# Fitting a nanobody to an AlpA family regulator

The surface this nanobody covers is largely helical, with a patch of leucine, isoleucine and aromatic side chains bordered by polar residues and short loops. It belongs to an AlpA family transcriptional regulator from Eubacteriales.

Target sequence: MKKSIYTSYDELPLLLNVKQLADLLGVSDSSVYELIQEDGFPSLRIGKRIVIPKEELRVWISARTKEVQ

Starting nanobody: QVQLQESGGGLVQAGGSLRLSCAASGIISGTLATAWYRQTPGKQRERIAIILINGTTDYVDSVKGRFTISRDDAKNTMYLQMNSLIPEDTAVYYCNLLRFTTDSLSQFWGRGTQVTVSS

Here is the predicted structure of the unmutated complex.
Amino acid sequence: MKKSIYTSYDELPLLLNVKQLADLLGVSDSSVYELIQEDGFPSLRIGKRIVIPKEELRVWISARTKEVQ
Amino acid sequence: QVQLQESGGGLVQAGGSLRLSCAASGIISGTLATAWYRQTPGKQRERIAIILINGTTDYVDSVKGRFTISRDDAKNTMYLQMNSLIPEDTAVYYCNLLRFTTDSLSQFWGRGTQVTVSS
């Protein structure tokens, strides 16, 4: 399992590729491809490449999770 | 803001099983992943299992097939089922939660629970 190369939100690129998201999470590329299949996941396809805008990712995560009272 | 509390550690004979629990309280919005780490004396803390927001799991090779991470979203509790334990699994086990918010990419840690595997 790889160590994450990112330590804060501002250090993340505006557009993450699959490998960058895998590195953030310390998981395999295939685990990231599974995550991308989720309904409404904010991936963009540019040719054969997949990119994930970090702001849309944040919004998606926030919508998927809710405050526990 | 997020508090994590581990339980379920203890002493177990080689070949035995333990189930660790990690209860999360507070504001868990923005949770991208939760994970188990362990630390043995003289070594750096090692992530051994992770479960992502969508339920996808990943493990280090040394625990694959023996350990299973899971969670109960209704209880905000994550688990680590540890089977076929060996003395090399002796460590302090920590729960970790990764939050991804506008202002931060933050990790939160539990206090740790000791697991000791005797031969």

All structures and binding changes here are computed, and none is measured. Each round makes substitutions in the incumbent, the best design so far, and is judged against it. Numbering runs sequentially along each chain, without an antibody scheme, and residues belong to the nanobody unless marked as the target's.

## Round 1: T31S + F100I

T31 in CDR1 only grazes target I61 and T65, while F100 in CDR3 nestles among target Y9, L12, L57, R58 and I61. Predicted affinity is lower, and the variant cannot be placed reliably. Isoleucine may fill that pocket less well than a ring, though T31S could contribute.

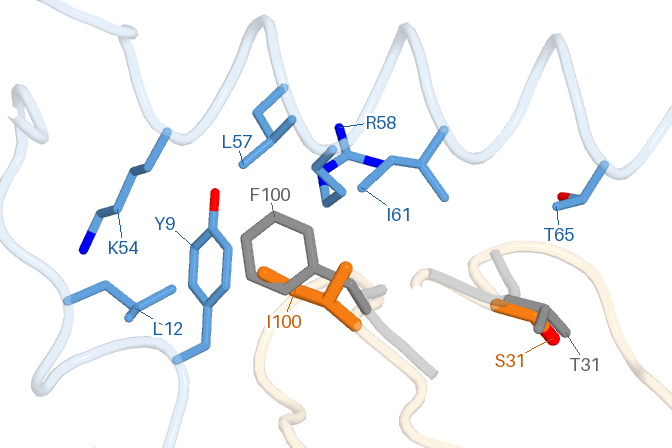
T31S + F100I near target Y9, L12, I61 and T65, with old side chains gray, new ones orange and target residues blue. In every panel, a dashed line is a polar contact in that particular model; the text follows the consensus of the predictions, so the two can differ.

## Round 2: S29T + L105R

S29 in CDR1 brushes target T65, and L105 in CDR3 lies against target S8 and L24. The pair is superior by the score and becomes the incumbent.

T29 now meets target S62, R105 has no lasting partner, and T102 picks up target Y9. Threonine's extra methyl may help, or CDR3 may settle differently, but the contacts do not single out a cause.

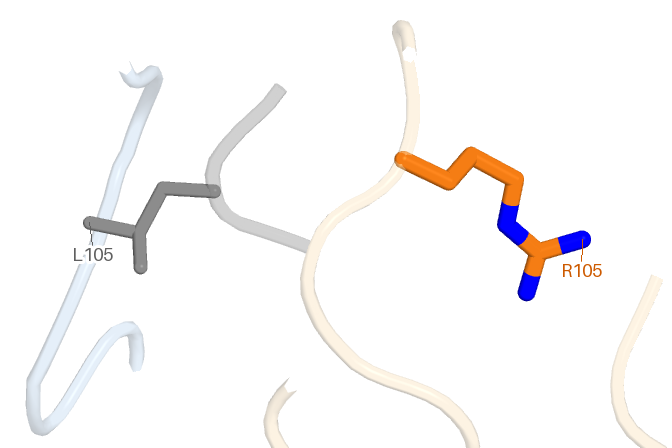
L105R, with the old binder laid onto the new pose and no target residue close enough to draw.

## Round 3: T29L + I53F + N54H

T29 touches target S62. In CDR2, I53 rests on target W60, I61 and R64, and N54 on target L35 and E38. Predicted binding is sharply reduced, with no trustworthy pose. All three side chains grow, so crowding is plausible.

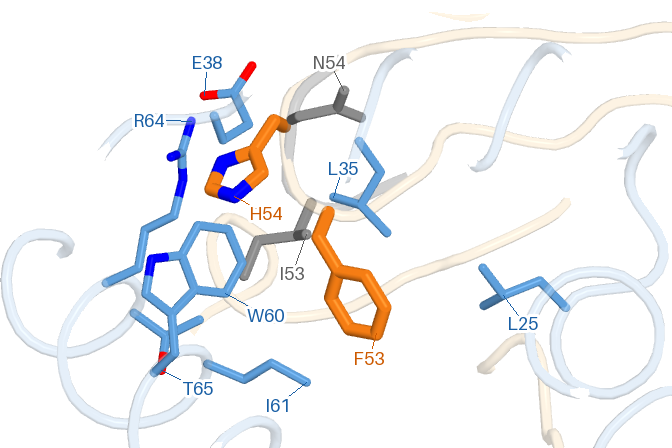
I53F + N54H laid onto the earlier pose, near target L35, E38, W60 and I61.

## Round 4: I53F + S106A

I53 sits on the target helix carrying W60, I61 and R64, and S106 in CDR3 contacts target Y6. This combination is predicted to be very damaging, and its placement is uncertain. With I53F shared by two large losses, the ring may be too bulky here, although it has not been tested alone.

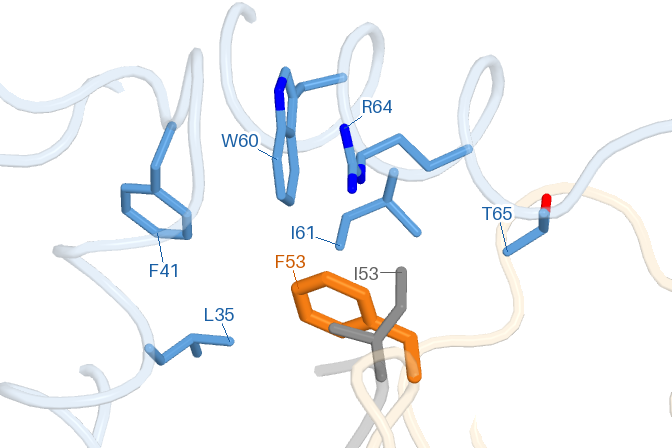
I53F beside target W60, I61 and R64.

## Round 5: L52M + L98I + S106D

L52 in CDR2 meets target L25. In CDR3, L98 covers target I5 and Y6, and S106 also touches that tyrosine. The variant is far inferior by the score and has no dependable pose. Reshaping two hydrophobic contacts could loosen the fit, as could putting a charge beside the aromatic ring.

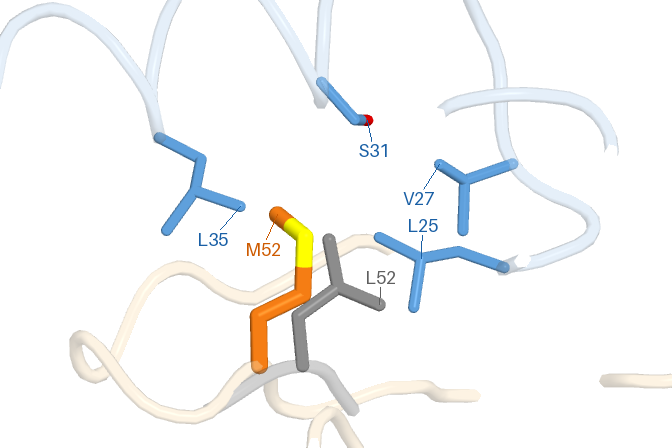
L52M near target L25, V27 and L35.

## Round 6: F100E + T102W + S106T

In the incumbent, F100 reaches target Y6, Y9, L12, K54, L57, R58 and I61. T102 leans on target Y9, and S106 on target Y6. Predicted affinity is much lower, with the binding geometry unresolved. Burying glutamate in a mostly oily pocket is probably costly despite the basic residues nearby, and tryptophan adds considerable bulk.

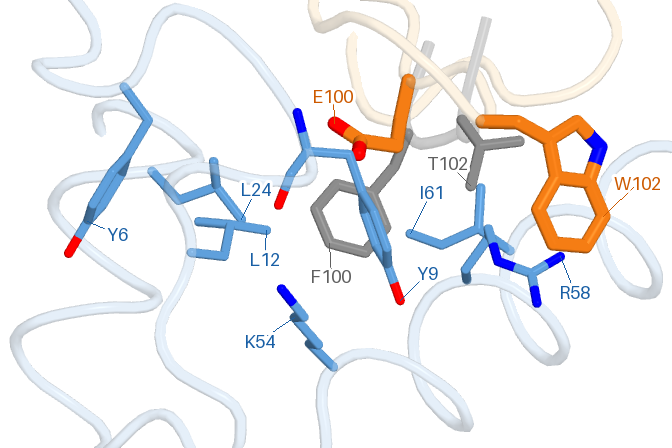
F100E + T102W among target Y6, Y9, L12, R58 and I61.

## Round 7: I50R + N54K

I50 in CDR2 makes a hydrophobic contact with target V27, while N54 lies by target L35 and E38. Predicted binding is greatly reduced, and no convincing complex emerges. Lysine could in principle pair with the glutamate, but long, charged side chains probably sit poorly against the valine and leucine.

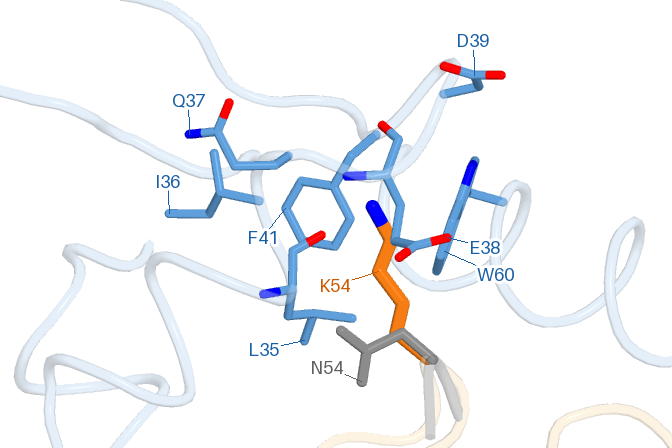
N54K laid onto the earlier pose, near target L35, E38 and D39.

## Round 8: N54Y + T56H

N54 borders target L35 and E38, and its CDR2 neighbour T56 touches target S31 and hydrogen-bonds to target E34. The pair scores as far inferior, without a settled pose. Two rings may not fit where small polar groups did, and the threonine hydroxyl is gone.

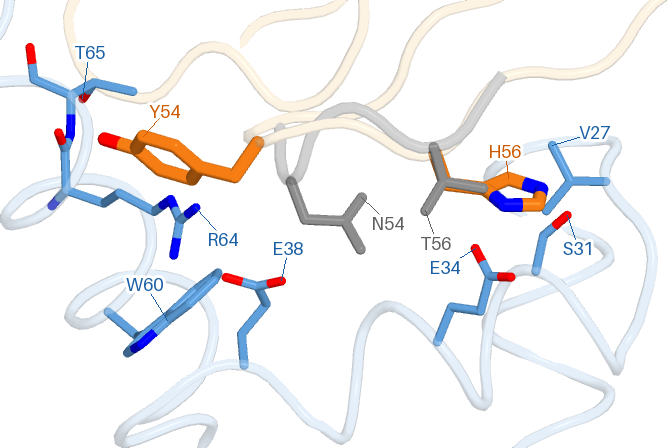
N54Y + T56H laid onto the earlier pose, near target S31, E34 and E38.

## Round 9: T29Q + F100M + Q107F

T29 contacts target S62, F100 fills the pocket around target L12 and I61, and Q107 in CDR3 skims target S4, I5 and Y6. Together these substitutions are predicted to be highly damaging. The model cannot position the variant with confidence. Flexible methionine may be a poor stand-in for a flat ring, though either companion could be responsible.

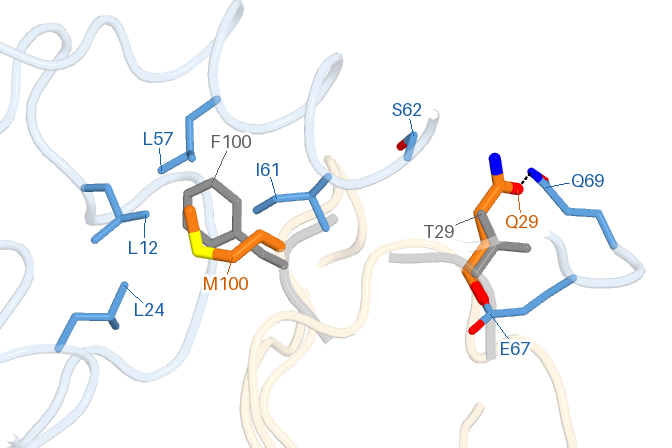
T29Q + F100M near target L12, L57, I61 and S62.

## Round 10: G30S + R99F + T102A

G30 in CDR1 hydrogen-bonds through its backbone to target T65. In CDR3, R99 hardly reaches target Y6, and T102 rests on target Y9. Predicted affinity ends up far lower, and the pose is unreliable. Glycine may permit a backbone shape that other residues resist, while alanine offers the tyrosine less surface.

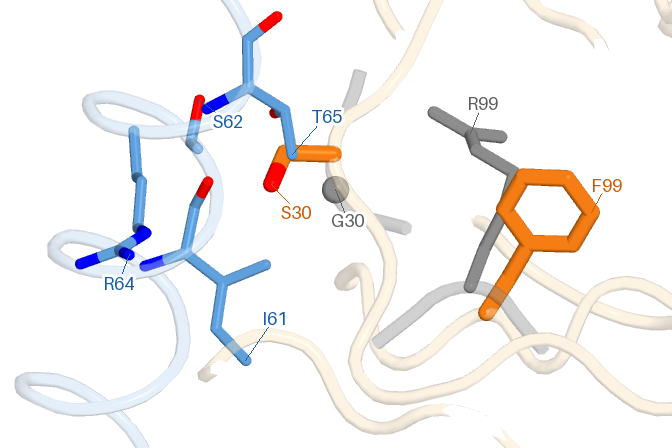
G30S + R99F laid onto the earlier pose, with target I61, S62, R64 and T65.

## Round 11: G30K + F100Y

G30 supplies the backbone bond to target T65, and F100 sits between the target's Y9 and I61. Predicted binding is reduced by a wide margin, with no clear docking arrangement. Tyrosine keeps the ring, but its hydroxyl may lack room or a partner. Losing the glycine could equally explain the result.

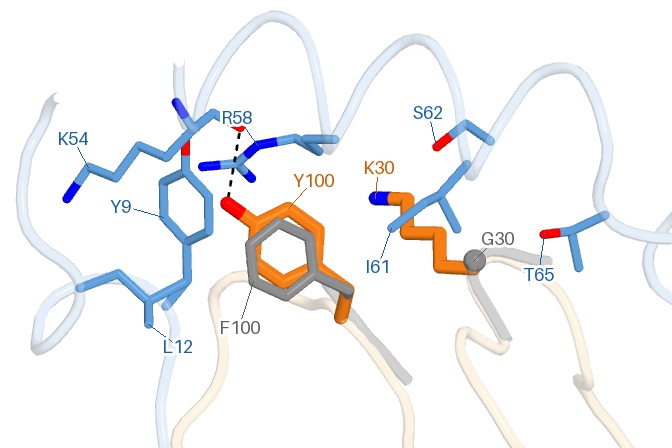
G30K + F100Y near target Y9, R58, I61 and T65.

## Round 12: T29Y + G30I + F100L

T29 and G30 hold CDR1 against target S62 and T65, while F100 occupies the hydrophobic pocket. The trio is markedly inferior by the score and yields no credible pose. Bulk in CDR1 may distort the loop, and leucine, although hydrophobic, cannot reproduce phenylalanine's shape.

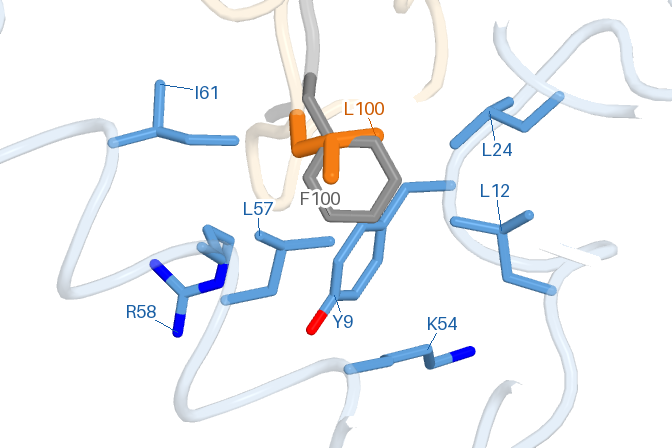
F100L among target Y9, L12, L57 and I61.

## Round 13: L32I + D58E + S106A

L32 in CDR1 lies on target L25 and I61. D58 in CDR2 makes only glancing contact with target G26, V27, S28 and S31, and S106 touches target Y6. Predicted binding is greatly improved, and all three substitutions pass into the new incumbent.

I32 and A106 keep the same partners. E58 now presses against target V27 and hydrogen-bonds to target S28, including its backbone, and to target S31. Framework residues R47 and V60 also gain contact with target M1. Glutamate's extra methylene probably brings the carboxylate within reach of the serines, though the gain belongs to the trio. The success of S106A here also makes I53F the likelier culprit in round 4.

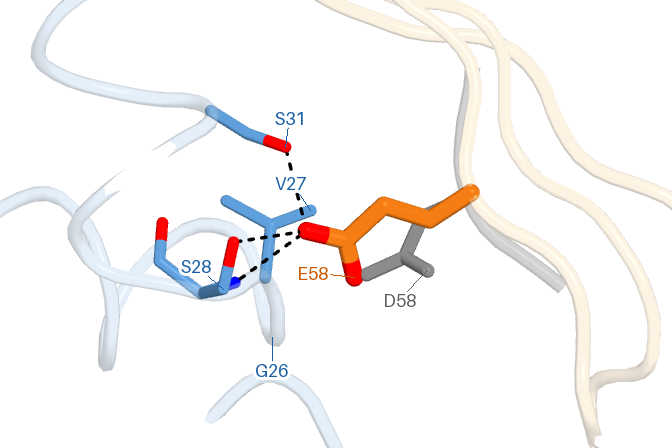
D58E beside target G26, V27, S28 and S31.

## Round 14: T29L + E58D

T29 now only brushes target T65 and K66, while E58 holds its hydrogen bonds to target S28 and S31. Predicted affinity is much lower, and the pose becomes doubtful. That fits aspartate being too short, but T29L also featured in the round 3 loss.

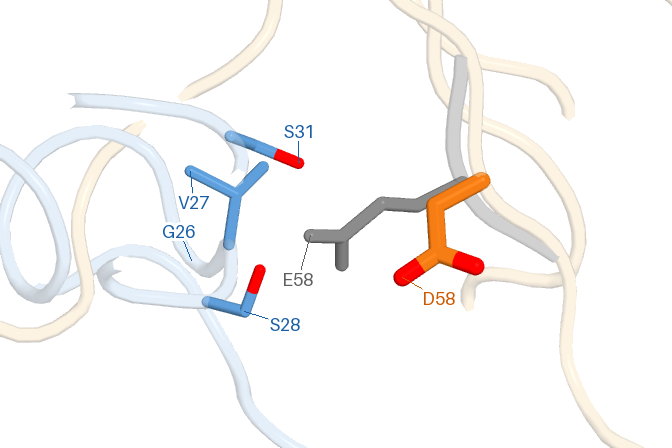
E58D laid onto the earlier pose, beside target V27, S28 and S31.

## Round 15: L52Y + T56L + T102Y

L52 contacts target L25, T56 touches target S31 and bonds to target E34, and T102 meets target Y9. The set is predicted to be severely damaging, with no well-defined complex. Leucine cannot replace threonine's hydrogen bond, and the two tyrosines may crowd their sites.

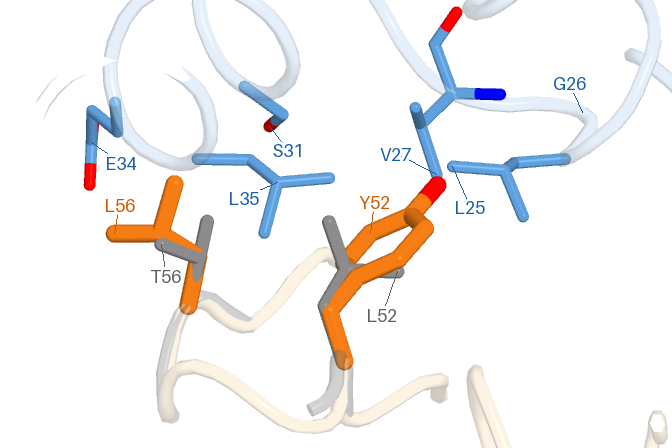
L52Y + T56L laid onto the earlier pose, near target L25, S31 and E34.

## Round 16: T29L + I32L

T29 lightly touches target T65 and K66, and I32 sits against target L25 and I61. By the score, the variant is far inferior, and it cannot be docked with confidence. Leucine at 32 reached the same partners in earlier incumbents, so contacts do not explain the drop. T29L appears in three large losses, which makes it suspect and weakens this round and round 14 as tests of I32 and E58.

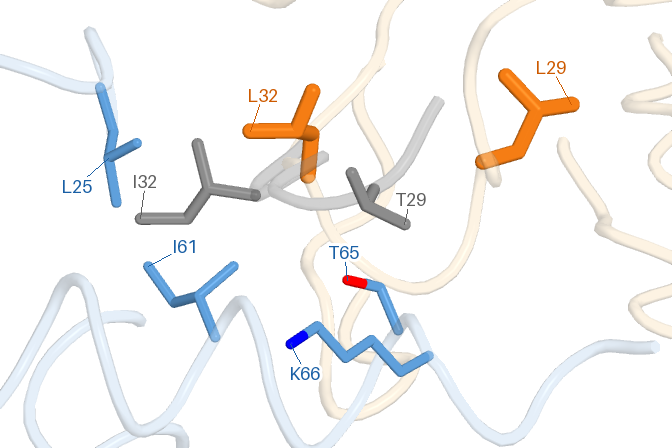
T29L + I32L laid onto the earlier pose, near target L25, I61, T65 and K66.

## What this target wants

The best design comes from round 13 and carries S29T + L32I + D58E + L105R + S106A. Its predicted affinity is much higher than the starting nanobody's, and its interface is modelled with confidence.

Final nanobody: QVQLQESGGGLVQAGGSLRLSCAASGIITGTIATAWYRQTPGKQRERIAIILINGTTEYVDSVKGRFTISRDDAKNTMYLQMNSLIPEDTAVYYCNLLRFTTDSRAQFWGRGTQVTVSS

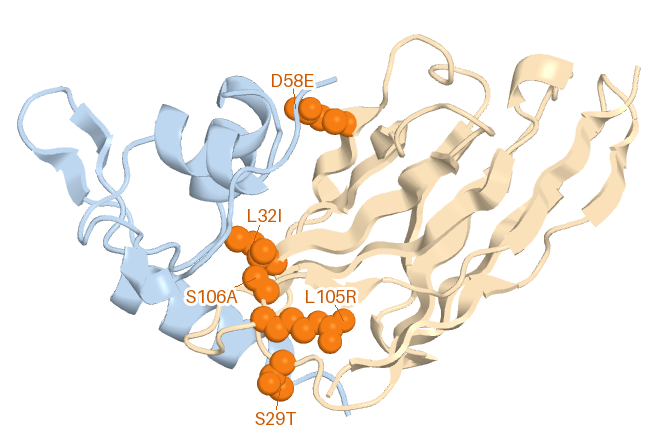
The final complex, with the target pale blue, the binder pale orange and side chains that differ from the start as orange spheres.

The predictions favor a hydrophobic centre: phenylalanine at 100 in the pocket lined by target Y9, L12, L57 and I61, with aliphatic I32, I50, L52 and I53 covering target L25, V27, W60 and I61. L98 and A106 rest on target Y6, and T102 on target Y9.

Around that centre, they favor polar groups with the right reach: E58 for target S28 and S31, T56 for target E34, and R47 for the backbone of target L25 and G26. Small residues suit the edges, including T29, N54 and G30 with its backbone bond to target T65.

Since substitutions always came in groups, the warnings for individual positions are inferences. The predictions argue against replacing F100 or G30, enlarging residues 29, 53, 54 or 56, and putting charge against the hydrophobic patch.